The binder covered a mixed surface of helices and loops on a class I SAM-dependent methyltransferase. One part, near the target's N terminus, offered tryptophans, a leucine and arginines. The rest consisted largely of loops with polar side chains and exposed backbone.

Target sequence: MTKDWLDWHRDYDRPDSALSRRLVEVRRLIVEALDTAPPGPLRAISLCAGQGRDLVPVLAAHPRGGEVTARLVELDPRNTEVARRAVAEAGLTGVEVVTDDAAVTDRYADLAPADLVLACGVFGNISDEDIRSTVRHCASLCATGGTVLWTRHRREPDLVPAICDWFAEEGFEPVAVSSPADGVGVGAHRFTGPPRPLARGARMFEFVGYDEVERR

The starting design was a helical minibinder of 92 residues: GITLDEFLEAAKEAFEELKEELEDLYRNVNIDEMFLKFEDFLDVVYEEFEKQGFAKIASREEFKKFAWKVPESPEEIKKAFEEFLEKIRKRA

Predicted complex (target, then binder):
């Protein structure tokens, strides 16, 4: 009678889990950004793209996916190997996966300003100061009329309201921000300011280092 | 039904299995996913807590607030979780 409840923890990876809901919401916002973008070729940038599970399936299924030139930058070659395979299998000839440091602006110089910028899985892994720095650089990465998407956990203090304020300071208007009741932070913001040149050779953020994480 | 003490011990055992996953995420600097997995774990723990008839001892909101206040590392989360469960045990 009491033994069976030990198995309940195996169900926490359910389709309604916070992780699954985050991915679904990010994918939905990508679809909306593609649906509302002006006609013609589009450019996309994904910072710290991981395996590309947010962007690649959307581009593969979306009518405009073939119009997108994209760069996915991810440091871990195990992740980029999976992402490249997914891109090839989907026939997405305009999508490039780069194994490199996503924090350096030079990675994006020939694609910025982009119609879509993803910073998913980034803001929960860097300092508050670096989030603000990265938001500033998003105004140079993102084209006027383009969209920036980002994610962060809501562990206290919940930084989501502050992040929204920082985007507003840099000339973005909110498109969608997840509710605090959702438990996950997902935001989409449209850049409405004039074009800004991308600073070359700049570092936008540093991840908490592997050695720093292990010392804790 | 089981006793609250039996439930709380089993919850600590369930966390040990999760902890291996959290440590992997932490080592790979996937902090967002780590916190979301712990929050989901606590949701499942509360569902069983409620099913066993303990809901008058602590609310779902209290479990969510705890999830949102946990420290950064899995080892510190373990300690905080065990302290949280001890507070619940002492209320009964």
């Amino acid at each position: 009678m009491t033994k069976d409840w030990l198995d309940w923890h195996r169900d926490y990876d359910r389709p309604d889990s916070a992780l699954s809901r985050r991915l679904v919401e990010v994918r939905r916002l990508i679809v909306e950004a593609l649906d509302t973008a002006p006609p013609g070729p589009l450019r996309a940038i994904s910072l710290c793209a991981g395996q590309g599970r947010d962007l690649v399936p959307v581009l593969a299924a979306h009518p405009r996916g073939g119009e997108v030139t994209a760069r996915l930058v991810e440091l871990d070659p195990r992740n980029t190997e999976v992402a490249r395979r997914a891109v090839a299998e989907a026939g997405l000839t305009g999508v490039e996966v780069v194994t490199d440091d996503a924090a350096v602006t030079d990675r994006y110089a020939d694609l910025a300003p982009a119609d879509l910028v993803l910073a998913c899985g980034v803001f929960g892994n860097i300092s508050d100061e670096d989030i603000r720095s990265t938001v500033r650089h998003c105004a140079s990465l993102c084209a006027t009329g383009g969209t920036v998407l980002w994610t962060r956990h809501r562990r206290e203090p919940d930084l989501v309201p502050a992040i929204c304020d920082w985007f507003a300071e840099e000339g973005f208007e909110p498109v969608a921000v997840s509710s605090p009741a959702d438990g996950v932070g997902v935001g989409a913001h449209r850049f409405t300011g004039p074009p800004r040149p991308l600073a070359r050779g700049a570092r936008m953020f540093e991840f908490v280092g592997y050695d720093e994480v292990e010392r804790r | 039904g089981i006793t609250l003490d039996e439930f709380l011990e089993a919850a600590k055992e369930a966390f040990e299995e999760l902890k291996e996953e959290l440590e992997d995420l932490y080592r790979n600097v996937n902090i967002d996913e780590m916190f979301l997995k712990f929050e989901d774990f606590l949701d499942v723990v509360y569902e069983e807590f409620e099913k066993q008839g303990f809901a008058k001892i602590a609310s779902r909101e209290e479990f969510k607030k705890f999830a949102w206040k946990v420290p950064e590392s899995p080892e510190e989360i373990k300690k905080a979780f065990e302290e949280f469960l001890e507070k619940i045990r002492k209320r009964a």

Its first helix lay against the target's N-terminal aromatic residues, its second supplied most of the interface, and the end of its third met the target loop carrying Arg155 and Glu156. All structures and outcomes here were computed, not measured, and reflect a model's assessment of each interface. Each candidate was built on the working design, meaning the best one so far, and compared with it.

L18F/V70A/E72D was likely an improvement in predicted binding. The binder's Glu72 had only grazed target Arg155, whereas the shorter Asp72 formed a salt bridge with it. Binder Phe18 rested against target Tyr12 as the leucine had, and binder Ala70 kept the backbone hydrogen bond to target Arg155. The salt bridge was a plausible cause, but the changes came together and packing near the target's N terminus also shifted. This candidate became the working design.

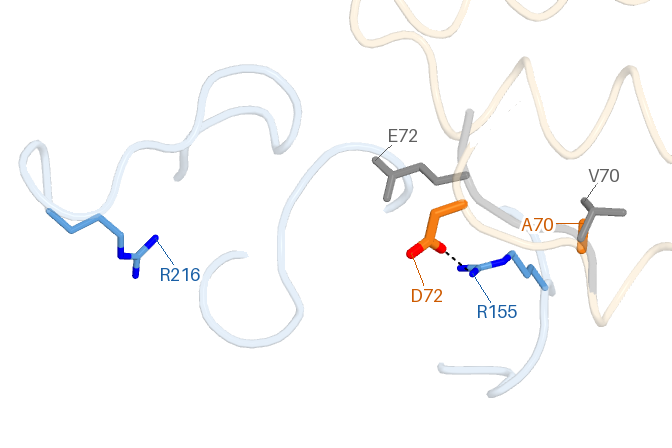
E72D and V70A near target Arg155 and Arg216, with old side chains in gray, new ones in orange and target residues in blue. Throughout, dashed lines are the polar contacts of just the one model drawn; the text counts only contacts that most of the models share.

E47D/A70L was flagged for a predicted loss of affinity. Binder Asp47 retained the salt bridge to target Arg14, and binder Leu70 retained the backbone bond to target Arg155. Elsewhere contacts were both gained and lost, leaving no clear explanation. Neither change was kept.

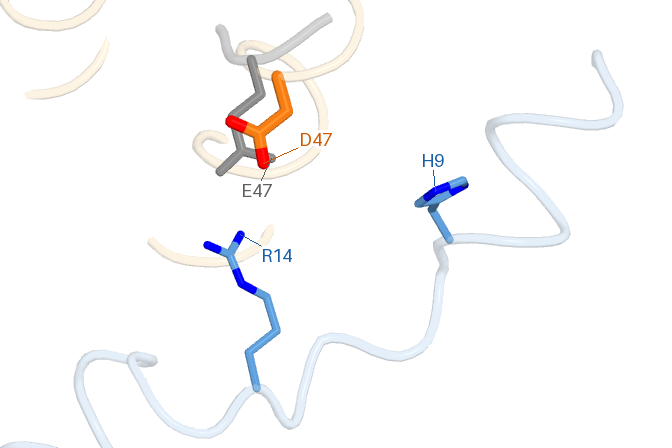
E47D beside target His9 and Arg14.

With W68E set against the working design, the predicted advantage went to the working design. The backbone hydrogen bond to target Glu156 survived, but the tryptophan's packing against target Gly183 disappeared, and the new carboxylate sat close to that of Glu156. Repulsion, lost packing or both could account for the result, and the binder kept Trp68.

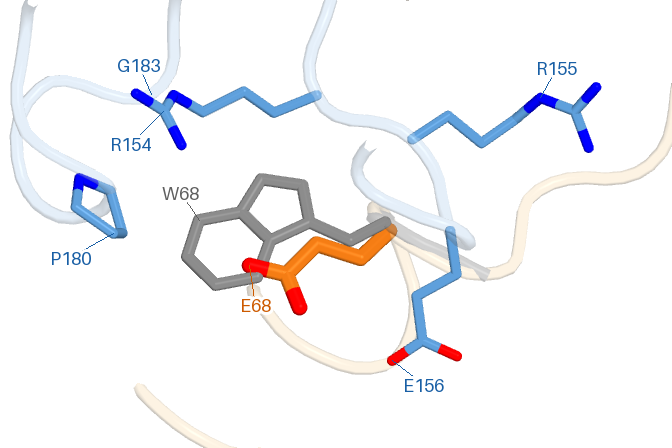
W68E with target Arg154, Arg155, Glu156 and Gly183.

Carrying E6I/D32L, the binder was predicted to bind far worse and could not be placed reliably on the target. Its Glu6 had made no steady contact. Its Asp32, in the second helix, had formed a salt bridge with target Arg22 and hydrogen bonds to target Asn125 and the backbone of target His153. Leucine can supply neither a charge nor a side-chain hydrogen bond, which made D32L the likelier cause. Both changes were dropped.

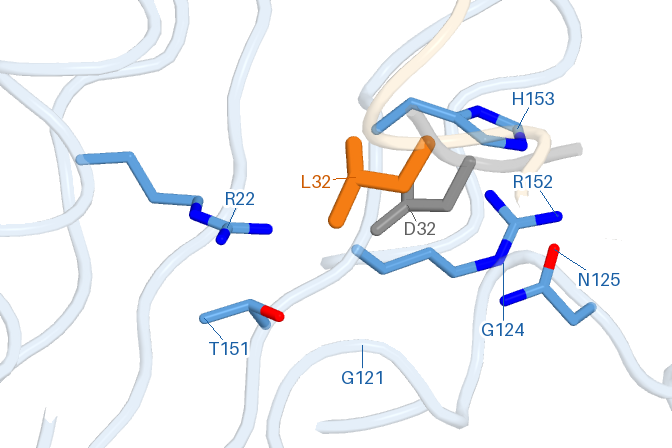
D32L among target Arg22, Gly124, Asn125 and His153.

L36I was likely a step forward in modelled binding. In the binder's second helix, Leu36 had packed against target Ala18, Leu19, Arg22 and His153. Ile36 exchanged the Arg22 contact for one with target Val184 and kept the others. Isoleucine is the same size as leucine but branches nearer the backbone, so this lone change probably improved the fit to a largely nonpolar patch. It was carried forward.

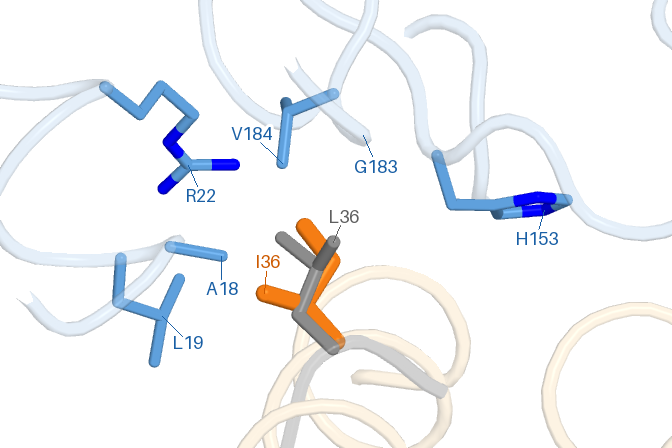
L36I with target Ala18, Leu19, Arg22, His153 and Val184.

E17Q/D32T drew a flag for a large predicted loss of affinity, with no dependable binding pose. Binder Glu17 had only brushed target His9, so suspicion again fell on binder position 32. Threonine is small and polar, but it cannot replace aspartate's charge opposite target Arg22, suggesting that polarity alone was insufficient. The working design stood.

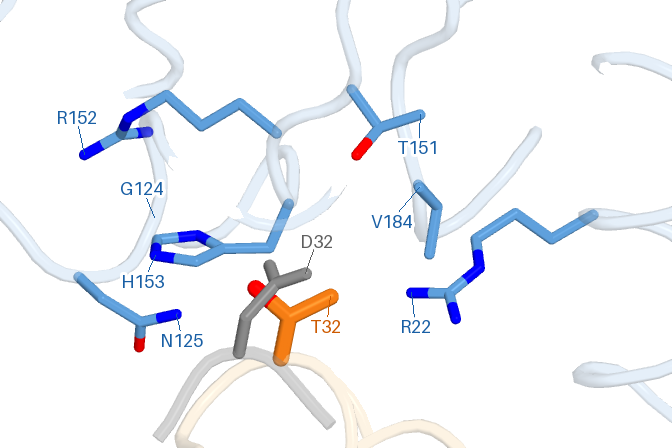
D32T near target Arg22, Gly124, Asn125 and His153.

Between A14I/F35H/A70D and the working design, the prediction favored the working design by a wide margin. Binder Phe35 had lain against target His153 and Arg155, binder Ala14 had scarcely reached target Leu6, and binder Ala70 had bonded to target Arg155 through its backbone. A more polar ring at 35 or crowding at 14 might have hurt, but the candidate had no trustworthy pose and the effects could not be separated. It was discarded.

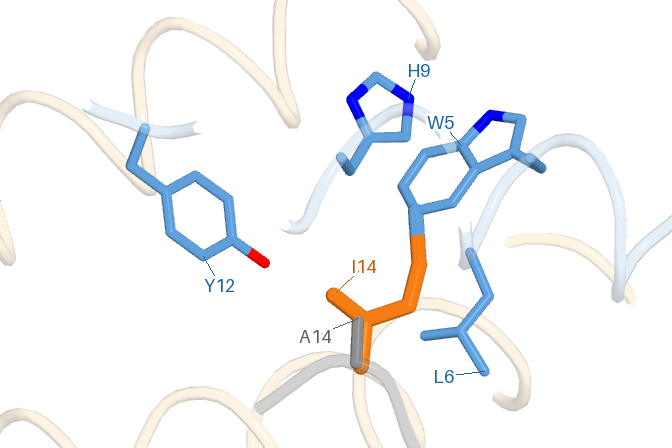
A14I with target Trp5, Leu6, His9 and Tyr12.

With I31N/D32L, the binder was expected to bind far worse, and its placement was again uncertain. Its Ile31 had bonded to target Asn125 through the backbone, which asparagine could in principle also do. Removal of the binder's Asp32 carboxylate was the simpler explanation, and neither change was retained.

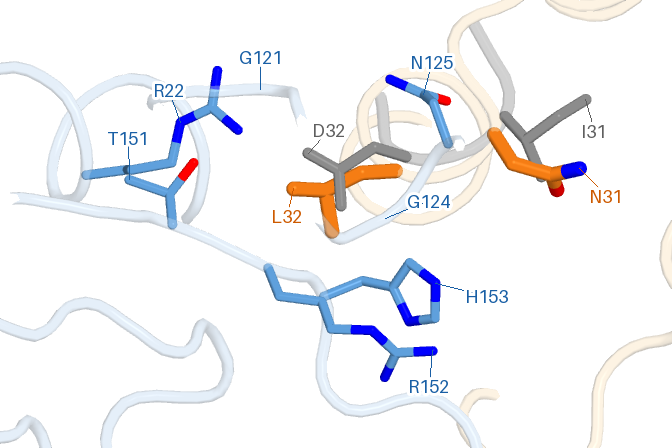
I31N/D32L laid onto the earlier design's pose, with target Arg22, Gly124, Asn125 and His153.

I31Y was likely a wash for predicted binding. At the start of the binder's second helix, Tyr31 kept the backbone bond to target Asn125 and added packing against target Gly209 and Tyr210. The site had room for a ring, but the extra contact brought no evident benefit, so isoleucine stayed.

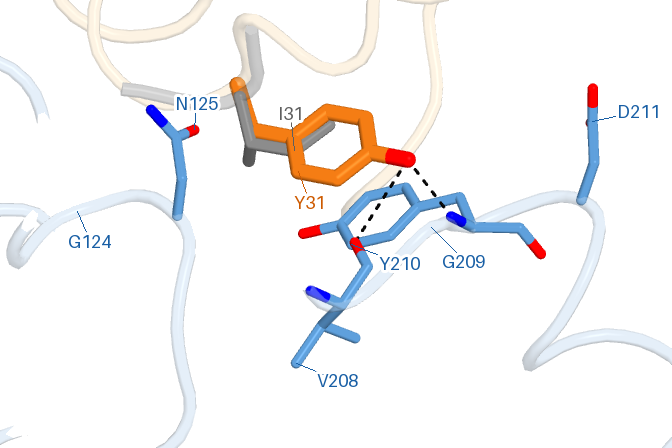
I31Y beside target Asn125, Val208, Gly209 and Tyr210.

V29P/W68Q was flagged for a predicted gain in affinity. Pro29, in a binder loop, touched the target only lightly around Val208, as valine had, while neighboring binder Asn30 gained a hydrogen bond to target Asn125. Binder Gln68 preserved the backbone pairing with target Glu156 without the negative charge that glutamate had brought. Proline may have steadied the loop, although neither change was tested alone. Both entered the working design.

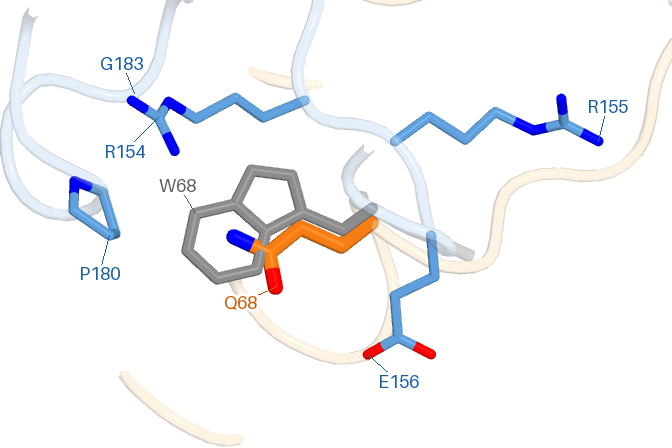
W68Q near target Arg154, Arg155, Glu156 and Gly183.

For A70Y/D72Y versus the working design, the computed advantage lay with the working design. Binder Tyr70 still made the backbone bond to target Arg155, but binder Tyr72 gave up the salt bridge to that arginine and formed a backbone hydrogen bond to target Tyr210. The pose shifted, and binder Lys69 lost its packing on target Glu156. This was consistent with a useful role for the binder's Asp72, though the added bulk may also have mattered. The changes were set aside.

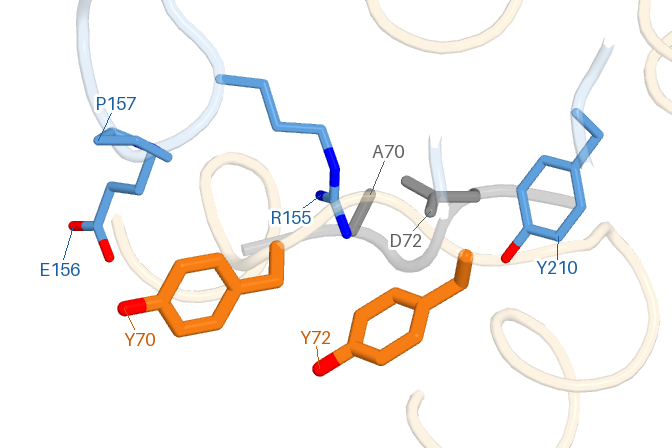
A70Y/D72Y with target Arg155, Glu156, Pro157 and Tyr210.

Bearing E6T/D32L/Q68Y, the binder was modelled as binding far worse, with no reliable pose. Its Glu6 had lacked a steady partner, and its Gln68 had held target Glu156 through the backbone. The feature shared with several earlier collapses was the loss of binder Asp32, again the leading suspect. Nothing was carried forward.

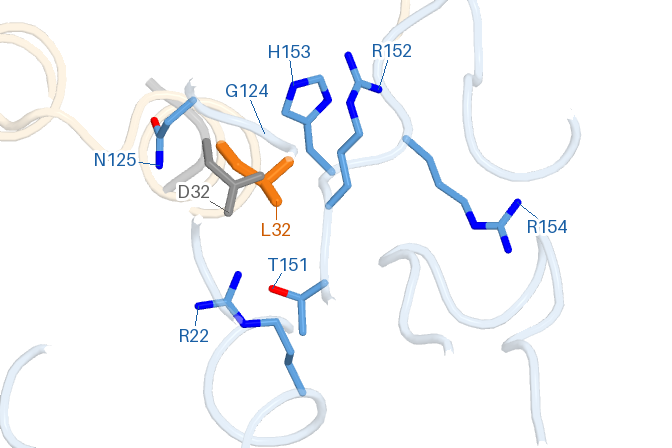
D32L laid onto the earlier design's pose, with target Arg22, Asn125, Arg152 and His153.

I31Q/A70G likely made no difference to predicted binding. Binder Gln31 lost the isoleucine's packing against target Val208, but it and binder Gly70 kept their backbone bonds to target Asn125 and Arg155, respectively. Such bonds need no particular side chain, which may explain the tolerance. The working design was unchanged.

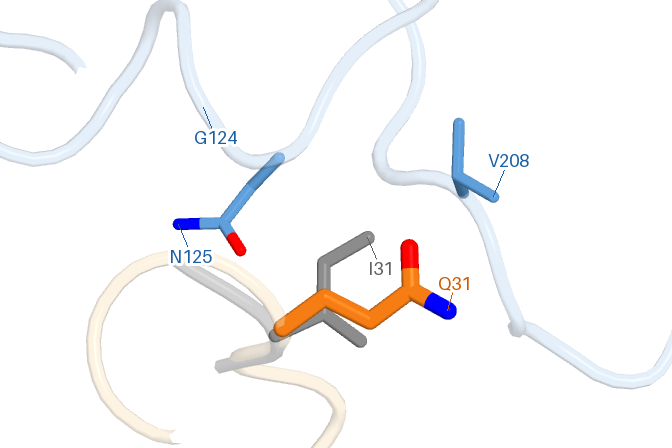
I31Q beside target Gly124, Asn125 and Val208.

E33Q/E39L drew a flag for a predicted affinity gain. In the binder's second helix, Gln33 stayed against target Leu19 but lost the glutamate's salt bridge to target Arg22, while binder Leu39 packed on target Gly183, which glutamate had hardly reached. Binder Ile36 now met target Arg22, and binder Gln68 gained packing on target Arg154 and a hydrogen bond to the backbone of target Arg155. Closer packing and less charge to strip of water may together have outweighed the lost salt bridge. Both changes were kept.

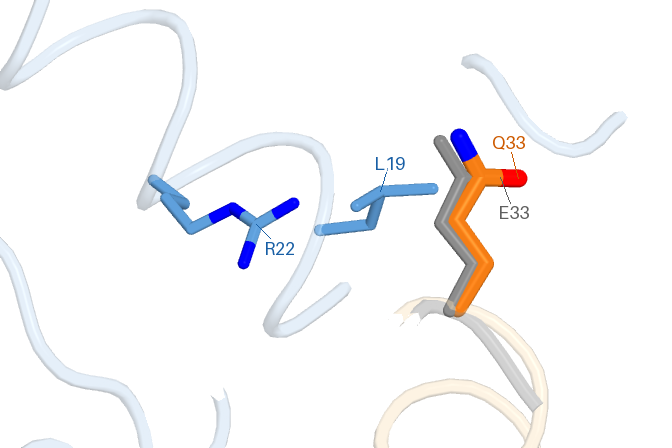
E33Q with target Leu19 and Arg22.

When K37M/Q68R was weighed against the working design, predicted binding favored the working design. Binder Lys37 had only skimmed target Leu19, and methionine there packed on target Tyr12. Binder Arg68 kept the backbone pairing with target Glu156 but lost glutamine's contacts with target Arg154, Arg155 and Gly183. A long, positive side chain plausibly suited this arginine-bearing loop poorly, although a cost from K37M could not be excluded. Neither change was adopted.

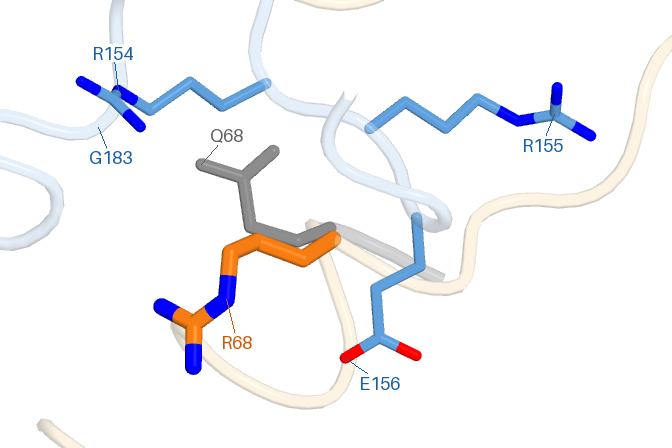
Q68R with target Arg154, Arg155, Glu156 and Gly183.

The best design overall therefore carried L18F/V29P/E33Q/L36I/E39L/W68Q/V70A/E72D. It was predicted to bind far better than the start, with a confidently modelled interface.

Final sequence: GITLDEFLEAAKEAFEEFKEELEDLYRNPNIDQMFIKFLDFLDVVYEEFEKQGFAKIASREEFKKFAQKAPDSPEEIKKAFEEFLEKIRKRA

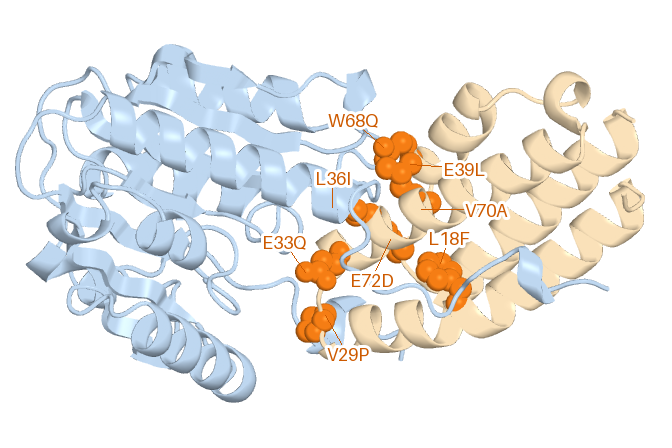
The final complex, with the target in pale blue, the binder in pale orange and side chains that differ from the start as orange spheres.

Against this target, the predictions favored above all an aspartate at binder position 32, facing target Arg22 and the His153 backbone. Every candidate with leucine or threonine there fared far worse, though each carried other changes too. Around it they favored nonpolar packing from the binder's second helix, most clearly isoleucine at 36, accompanied in the best design by Phe35, Leu39 and a neutral Gln33. Binder Ile2, Phe7, Ala10, Ala14 and Val44 covered target Trp5 and Trp8, but their preferences went largely untested.

At the target's Arg154 to Glu156 loop, the favored binder combination was glutamine at 68, a small residue at 70 and aspartate at 72. Proline at binder position 29 was part of a favorable pair, and position 31 tolerated varied side chains while its backbone held target Asn125. The predictions argued against glutamate at binder position 68 and, less directly, against arginine there, bulky residues at 70 and the loss of the negative charge at 72.